User: The target is Glycan binding protein Y3-like domain-containing protein, from Cronartium quercuum f. sp. fusiforme.

Target sequence: MSFNIRNLVILSFALFAYVYGKCRTSGATYGTPANRARASQALQSVCAELAGTYGASETKSTCRDSPENVRFNFVLQHVKNGQRVIDANECMDGMNKEITGCNQGGDTTYTNWRYSVDPNTGLCQ

Starting nanobody, numbered sequentially along the chain: QVQLVESGGGLVRPGGSLRLSCAASGSIGYILSMGWYRQAPGKQRELVARIEIFGDIVYADSVKGRFTISRDNAKNAVYLQMNSLKPEDTAVYYCNARFIARRELEYWGQGTQVTVSS

Folding the sequences together gives this model.
């Protein structure tokens, strides 16, 4: 009877850390849940405006009013050097994470893009 | 209404320095970016330097290491320190500011002349 000795290596799985966005902890909220949904519903038109070519560190922005005396400020930044294109679907996905994840506004930087959606009292300029 | 008031232009010898200032006044909303552009005779207006809302700074390659942009948020002002000036820097320098709005909202100063000549 032969014995095979094997080293049994139990690999510990490192916990997968993922980065959450930064939620604002002060200032205006989106208001009612219906008004927060209006911010998400605006993204099709918002991202039609914000999609396209960005240069190094370039920001673009737009604003939308709502019936609850809360305006929504949208800012998109290319965070790298050189040029990069973003399409509307990628813009909407990133922006919506800020809206649904943060009731007082969110601001998250990913590898290439920074998404900021921030409710403020009052009307757009 | 926003008004941009520029100052600090003039005549200087090559190798000299100037500091440009621009202050925004009026009904000031959220500033998206502020910066400086320049236009030499017969050339298109070009970016010199800008500060974006999140603090990132962009310089034209031709001025990196010689020019420094800074801002004072309390005064809604932007400054351009121009060192080691060359004749090629001769131009009208314009302050520019962009604001968060429903539609693109951008303001220009009336310009200040910078002349670098011996």
């Amino acid at each position: 009877m032969s014995f095979n000795i094997r080293n049994l290596v139990i690999l510990s799985f490192a916990l997968f850390a993922y980065v959450y966005g930064k939620c604002r902890t002060s200032g205006a909220t989106y208001g009612t849940p219906a008004n927060r949904a209006r911010a998400s519903q605006a993204l099709q038109s918002v991202c039609a405006e914000l999609a396209g070519t960005y240069g190094a560190s370039e920001t673009k922005s737009t604003c939308r009013d709502s019936p609850e005396n809360v305006r929504f400020n949208f800012v998109l930044q290319h965070v790298k050097n050189g040029q990069r294109v973003i399409d509307a679907n990628e813009c909407m996905d990133g922006m919506n994470k800020e809206i649904t994840g943060c009731n007082q506004g969110g601001d998250t930087t990913y590898t290439n893009w920074r998404y900021s959606v921030d409710p403020n009292t009052g009307l757009c300029q | 209404q926003v008004q941009l008031v520029e100052s600090g232009g003039g005549l200087v010898r090559p190798g000299g320095s100037l500091r440009l200032s621009c202050a925004a006044s009026g009904s000031i909303g959220y500033i998206l970016s502020m910066g400086w552009y320049r236009q030499a005779p017969g050339k298109q207006r070009e970016l010199v330097a800008r500060i974006e809302i999140f603090g990132d700074i962009v310089y034209a390659d031709s001025v990196k290491g010689r020019f420094t942009i800074s801002r004072d948020n309390a005064k809604n002002a932007v400054y351009l320190q121009m060192n080691s000036l060359k004749p090629e820097d001769t131009a009208v320098y314009y302050c520019n500011a962009r604001f968060i709005a429903r539609r693109e909202l951008e303001y220009w100063g009336q310009g200040t002349q910078v002349t670098v000549s011996s």

Expert: All structures and outcomes here come from model predictions rather than experiments.

User: Do Gly29→His in CDR1 and Phe99→Val in CDR3 leave the binder's affinity intact?

Expert: No, predicted affinity drops sharply. Originally both residues graze the target's Gln125, and Phe99 also brushes Ser61. The variant cannot be placed reliably, and such faint contacts don't explain why. The starting design remains the running best.

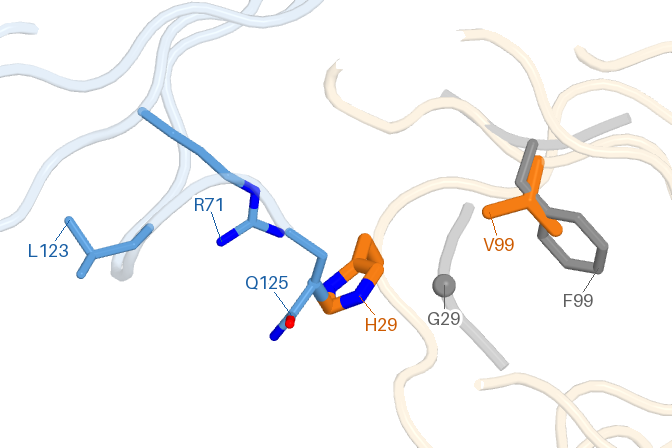
Gly29→His and Phe99→Val near target Arg71, Leu123 and Gln125, with old side chains gray, new ones orange and target residues blue. Only one of the repeated predictions is pictured each time, with dashes for its possible hydrogen bonds; some don't hold up in repeat predictions, and the text doesn't count them.

User: I'm thinking about Gly29→His with Glu104→Ser in CDR3. Worth it?

Expert: Probably, yes. A gain in binding is predicted. Unlike glycine, His29 has a ring that rests against the target's terminal Gln125, and it forms a hydrogen bond there. The binder's Phe54 also reaches target Ser116. Position 104 makes no lasting contact either way, so histidine is the likelier contributor, though this round cannot separate them. Both mutations enter the running best.

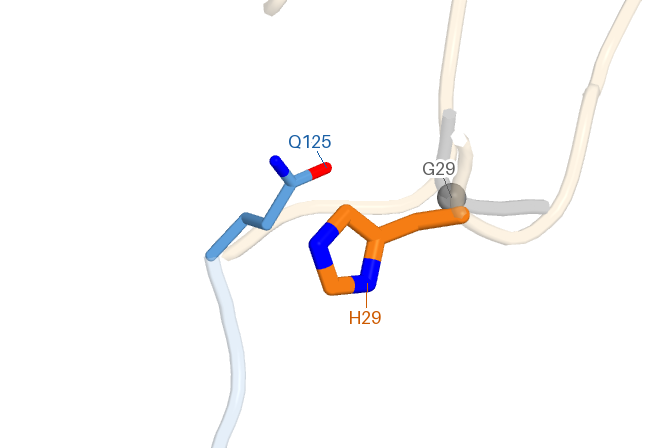
Gly29→His beside target Gln125.

User: Do Asp56→Gly in CDR2 and Ile100→Met in CDR3 strengthen binding?

Expert: No, predicted binding gets much weaker, with no dependable pose. In the running best, Asp56 lies against target Ser57 and hydrogen-bonds to Gln77, while Ile100 covers Ser61, Asn73 and Val75. Glycine removes a hydrogen-bonding side chain and methionine is floppier than isoleucine, so either could be responsible.

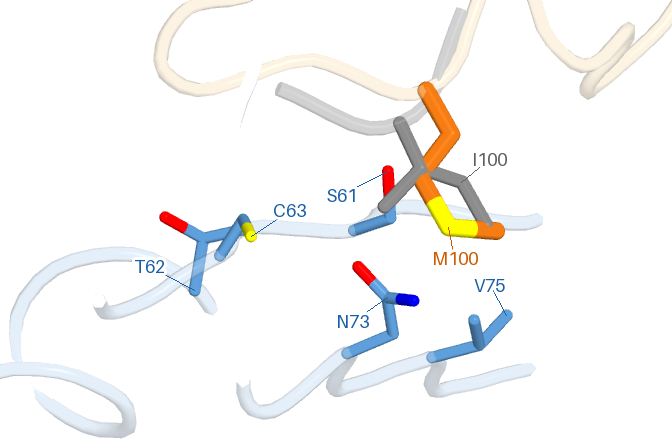
Ile100→Met among target Ser61, Thr62, Cys63, Asn73 and Val75.

User: Judge the variant with Val58→Ile in CDR2 and Ala101→Gly in CDR3: does binding drop?

Expert: Yes, it drops steeply in the prediction. Gly101 keeps the backbone hydrogen bond to target Cys63 but loses alanine's contact with Gln125, and it may loosen the loop. Ile58 gives up valine's faint touch on target Ala56 and Ser57. Neither mutation is kept.

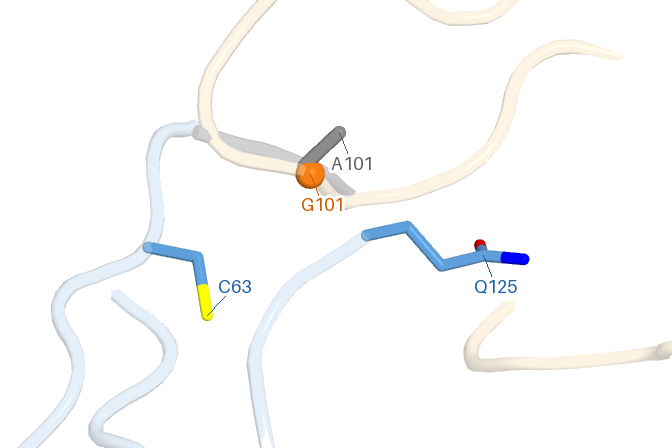
Ala101→Gly beside target Cys63 and Gln125.

User: Comment on whether Tyr30→Phe in CDR1 with Phe54→Met in CDR2 favours or disfavours binding.

Expert: The pair strongly disfavours predicted binding. Phe54 spreads over target Val75, Gln77, Arg114 and Ser116, whereas methionine meets only Asp107 and Arg114, suggesting that this strand surface suits a flat ring. Position 30 trades contact with target Asn120 for a brush with Asn73. The binder's Leu32, Glu52 and Asp56 lose contacts too, and the running best stands.

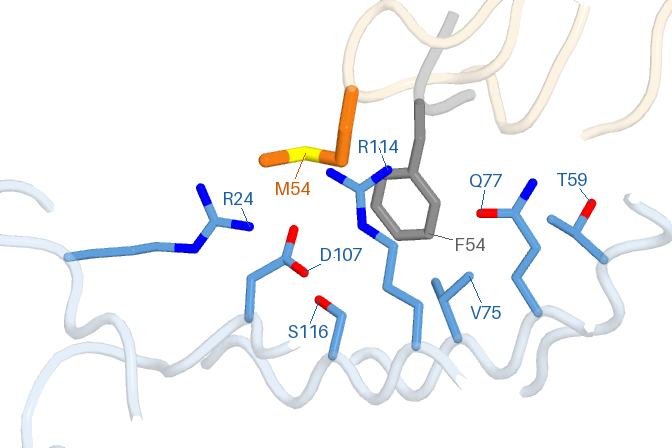
Phe54→Met with target residues including Val75, Gln77, Asp107, Arg114 and Ser116.

User: Verdict on Tyr30→Lys with Phe54→Trp?

Expert: Beneficial, by prediction. Trp54 retains the contacts with target Val75, Gln77, Arg114 and Ser116, and its broader ring plausibly covers them better. Lys30 lets go of target Asn120, so that contact appears dispensable. Meanwhile, the binder's Arg102 gains a hydrogen bond to the backbone of target Cys124. Both mutations join the running best.

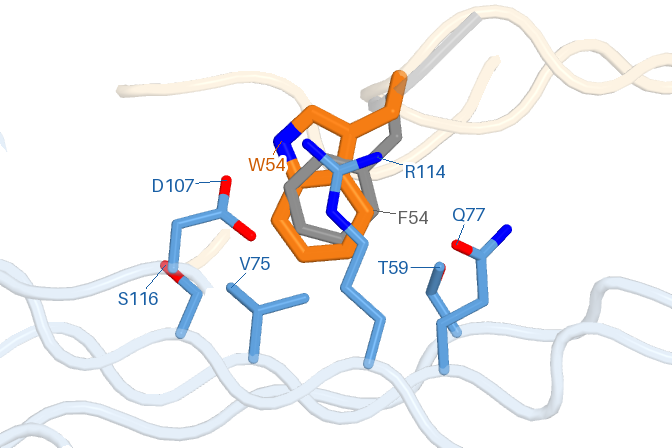
Phe54→Trp with target residues including Val75, Gln77, Arg114 and Ser116.

User: Do Trp54→Lys and the CDR3 mutation Leu105→Thr leave affinity intact?

Expert: No, computed affinity falls heavily. Lys54 forms a salt bridge with target Asp107, but sits close to the similarly positive Arg114 and abandons Val75, Gln77 and Ser116. Thr105 loses leucine's contact with target Gln125. The binder shifts, and its Glu52 and Ile100 lose packing. The salt bridge apparently cannot offset all this.

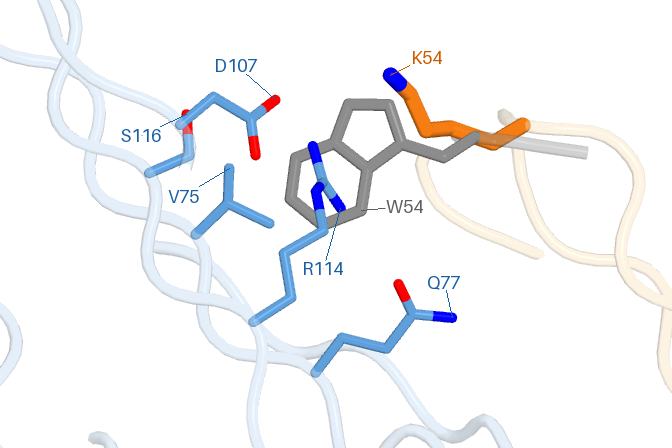
Trp54→Lys among target Val75, Gln77, Asp107, Arg114 and Ser116.

User: I'm considering Ala101→Pro and Arg102→Pro in CDR3. Worth it?

Expert: Probably not; binding is predicted to fall a long way. Ala101 makes a backbone hydrogen bond with target Cys63. Arg102 hydrogen-bonds with Thr62, Cys124 and Gln125 and forms a salt bridge with Asp65. Proline has neither a backbone NH nor a charge, which likely explains why these bonds vanish. The prolines merely lean on Cys63 and Gln125 in a shifted pose.

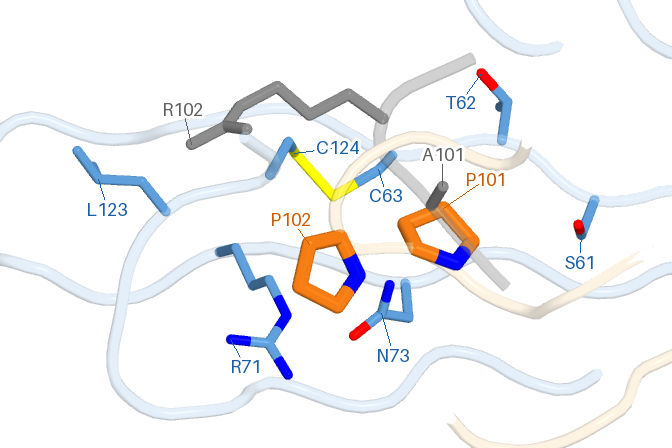
Ala101→Pro and Arg102→Pro near target Thr62, Cys63 and Cys124, with the old binder laid onto the new pose.

User: Do Ser27→Phe in CDR1 and Phe99→Val strengthen binding?

Expert: Yes, they strengthen predicted binding. Phe27 keeps serine's backbone hydrogen bond to target Gln125 and lays a ring against that residue. Nearby, the binder's His29 gains packing and a hydrogen bond with target Arg71, plus a backbone bond to Gln125. These gains seem to outweigh the lost contacts of binder Ile100 with Val75 and Leu105 with Gln125.

Val99 only skims the target, as phenylalanine does, and the contacts don't explain why it fares so differently in the first round. Both mutations are carried into the running best.

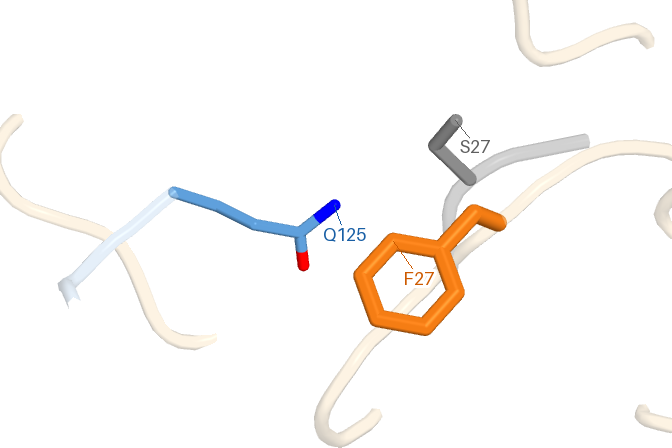
Ser27→Phe beside target Gln125.

User: Judge Leu32→Asp in CDR1 with Arg98→Lys in CDR3: does binding drop?

Expert: Yes, a large drop is predicted, and no reliable pose emerges. Leu32 nestles against target Thr59, Lys60, Ser61 and Val75, where a short, charged side chain may be costly to bury. Arg98 hydrogen-bonds to both the backbone and side chain of Thr59, which lysine might struggle to reproduce. The running best is unchanged.

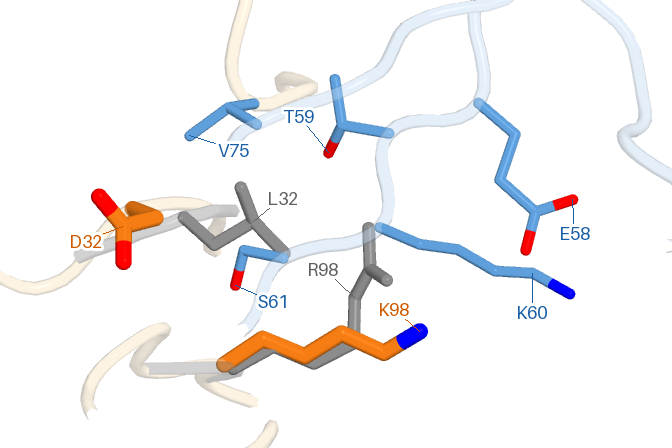
Leu32→Asp and Arg98→Lys near target Thr59, Lys60, Ser61 and Val75, with the variant laid onto the earlier pose.

User: Does Glu52→Gln in CDR2 with Trp54→Phe favour or disfavour binding?

Expert: It disfavours binding in the model. Gln52 still hydrogen-bonds to target Thr59 and adds a bond to the Ser57 backbone, but no longer presses against Thr59. Phe54 reaches the same residues as tryptophan with a smaller ring. The binder's Leu32, Asp56 and Arg98 each lose an interaction, so the pair may disturb the fit along this target strand.

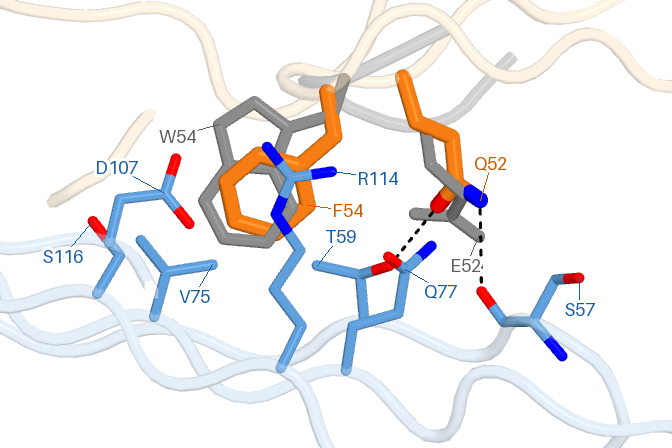
Glu52→Gln and Trp54→Phe with target residues including Ser57, Thr59, Val75 and Arg114.

User: Verdict on Leu32→Asp with Glu52→Gln?

Expert: Predicted to be highly detrimental, with no trustworthy placement on the target. Both original residues touch target Thr59. Gln52 still allows a pose in the previous round, whereas both Asp32 variants lack one, which points towards the loss of leucine's hydrophobic contact.

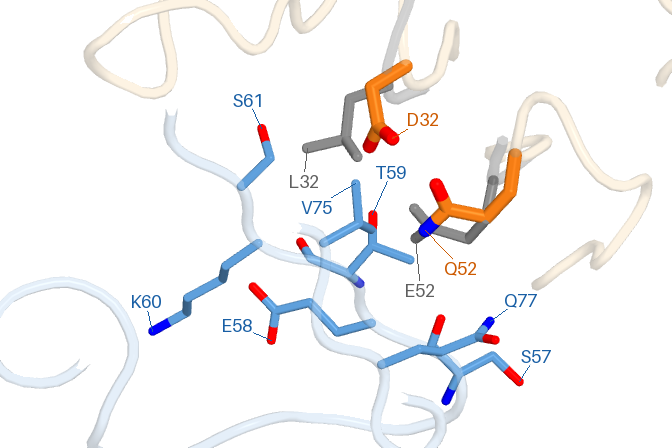
Leu32→Asp and Glu52→Gln near target Ser57, Thr59, Lys60 and Val75, with the variant laid onto the earlier pose.

User: Do Leu32→Ile and the CDR2 mutation Arg50→Phe leave affinity intact?

Expert: No, expected affinity drops a great deal. Isoleucine branches closer to the backbone than leucine, and it keeps target Thr59, Ser61 and Val75 but misses Lys60. Phe50 loses arginine's glancing contact with target Ala56 and Glu58. These modest changes don't fully explain so large a fall.

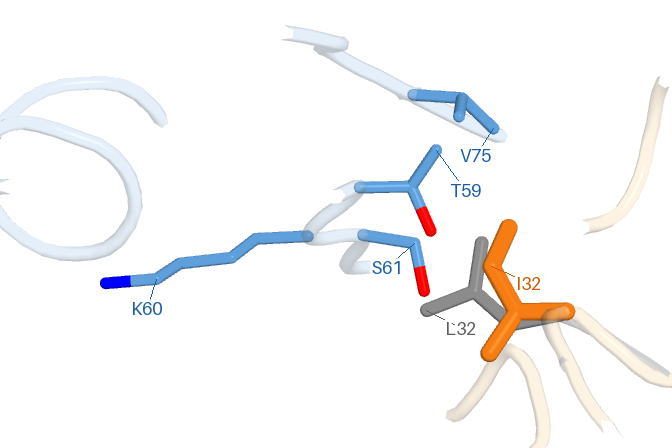
Leu32→Ile beside target Thr59, Lys60, Ser61 and Val75.

User: What about Leu32→Ile with Arg98→Met? Worth it?

Expert: Probably not; binding is predicted to fall. Ile32 again misses target Lys60, and nonpolar methionine cannot replace arginine's hydrogen bonds to Thr59. The binder's Glu52 also loses its packing against Thr59, and Ile100 its contact with Ser61. The decline is milder than in the previous round, hinting that Phe50 does harm of its own. The running best holds.

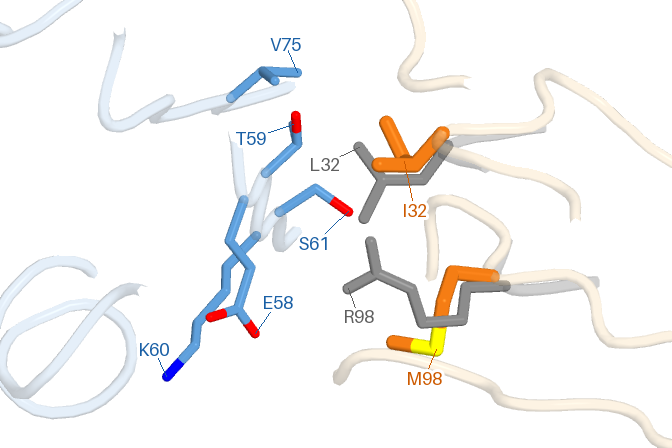
Leu32→Ile and Arg98→Met near target Glu58, Thr59, Lys60, Ser61 and Val75.

User: Do Leu32→Glu and Asp56→Thr strengthen binding?

Expert: No, modelled binding gets far weaker, and the variant finds no convincing pose. Glutamate, like aspartate, brings charge to the spot where leucine fits closely against target Thr59, Lys60, Ser61 and Val75. Threonine may also fail to preserve Asp56's hydrogen bond to target Gln77. Neither is adopted.

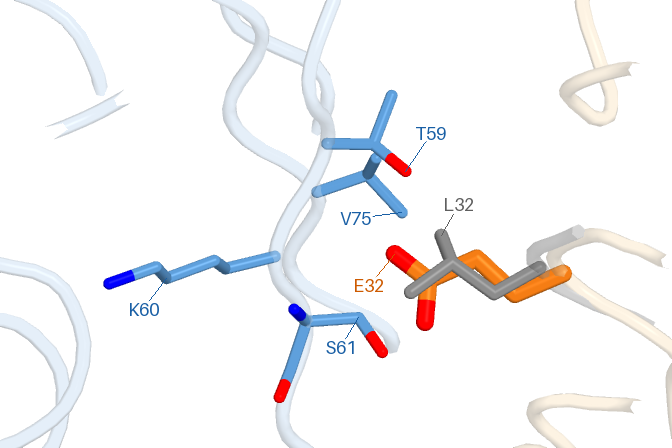
Leu32→Glu beside target Thr59, Lys60, Ser61 and Val75, with the variant laid onto the earlier pose.

User: Which design comes out best overall?

Expert: The one from round nine, carrying Ser27→Phe, Gly29→His, Tyr30→Lys, Phe54→Trp, Phe99→Val and Glu104→Ser. It is predicted to bind far better than the starting nanobody, with a confidently modelled interface.

Its sequence is: QVQLVESGGGLVRPGGSLRLSCAASGFIHKILSMGWYRQAPGKQRELVARIEIWGDIVYADSVKGRFTISRDNAKNAVYLQMNSLKPEDTAVYYCNARVIARRSLEYWGQGTQVTVSS

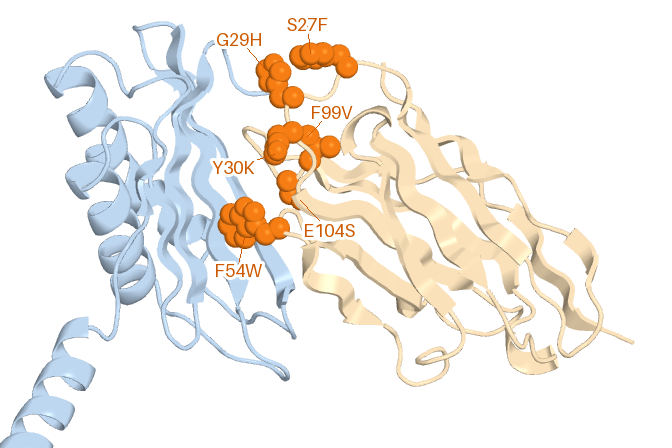
The whole final complex, with the target pale blue, the binder pale orange and side chains that differ from the start as orange spheres.

User: What does this target want from a binder?

Expert: The predictions favour a close fit along the target strand from Ser57 to Asp65. On the binder, that means hydrophobic Leu32 over Thr59 to Ser61, Glu52 and Arg98 hydrogen-bonding to Thr59, Asp56 bonding to Gln77, and Ile100 against Ser61 and Asn73. Ala101 and Arg102 supply backbone hydrogen bonds to target Thr62, Cys63 and Gln125, while arginine's charge pairs with Asp65.

They also favour rings on either side: an aromatic at binder position 54, preferably tryptophan, over target Val75, Gln77, Arg114 and Ser116, and Phe27 and His29 around Gln125, with histidine also reaching Arg71.

They argue against replacing binder Leu32, especially with an acid, and against flexible chains at 54, glycine at 101, prolines at 101 and 102, or giving up Arg50, Asp56 or Arg98. Since every mutation comes paired with another, these preferences for individual positions remain inferences.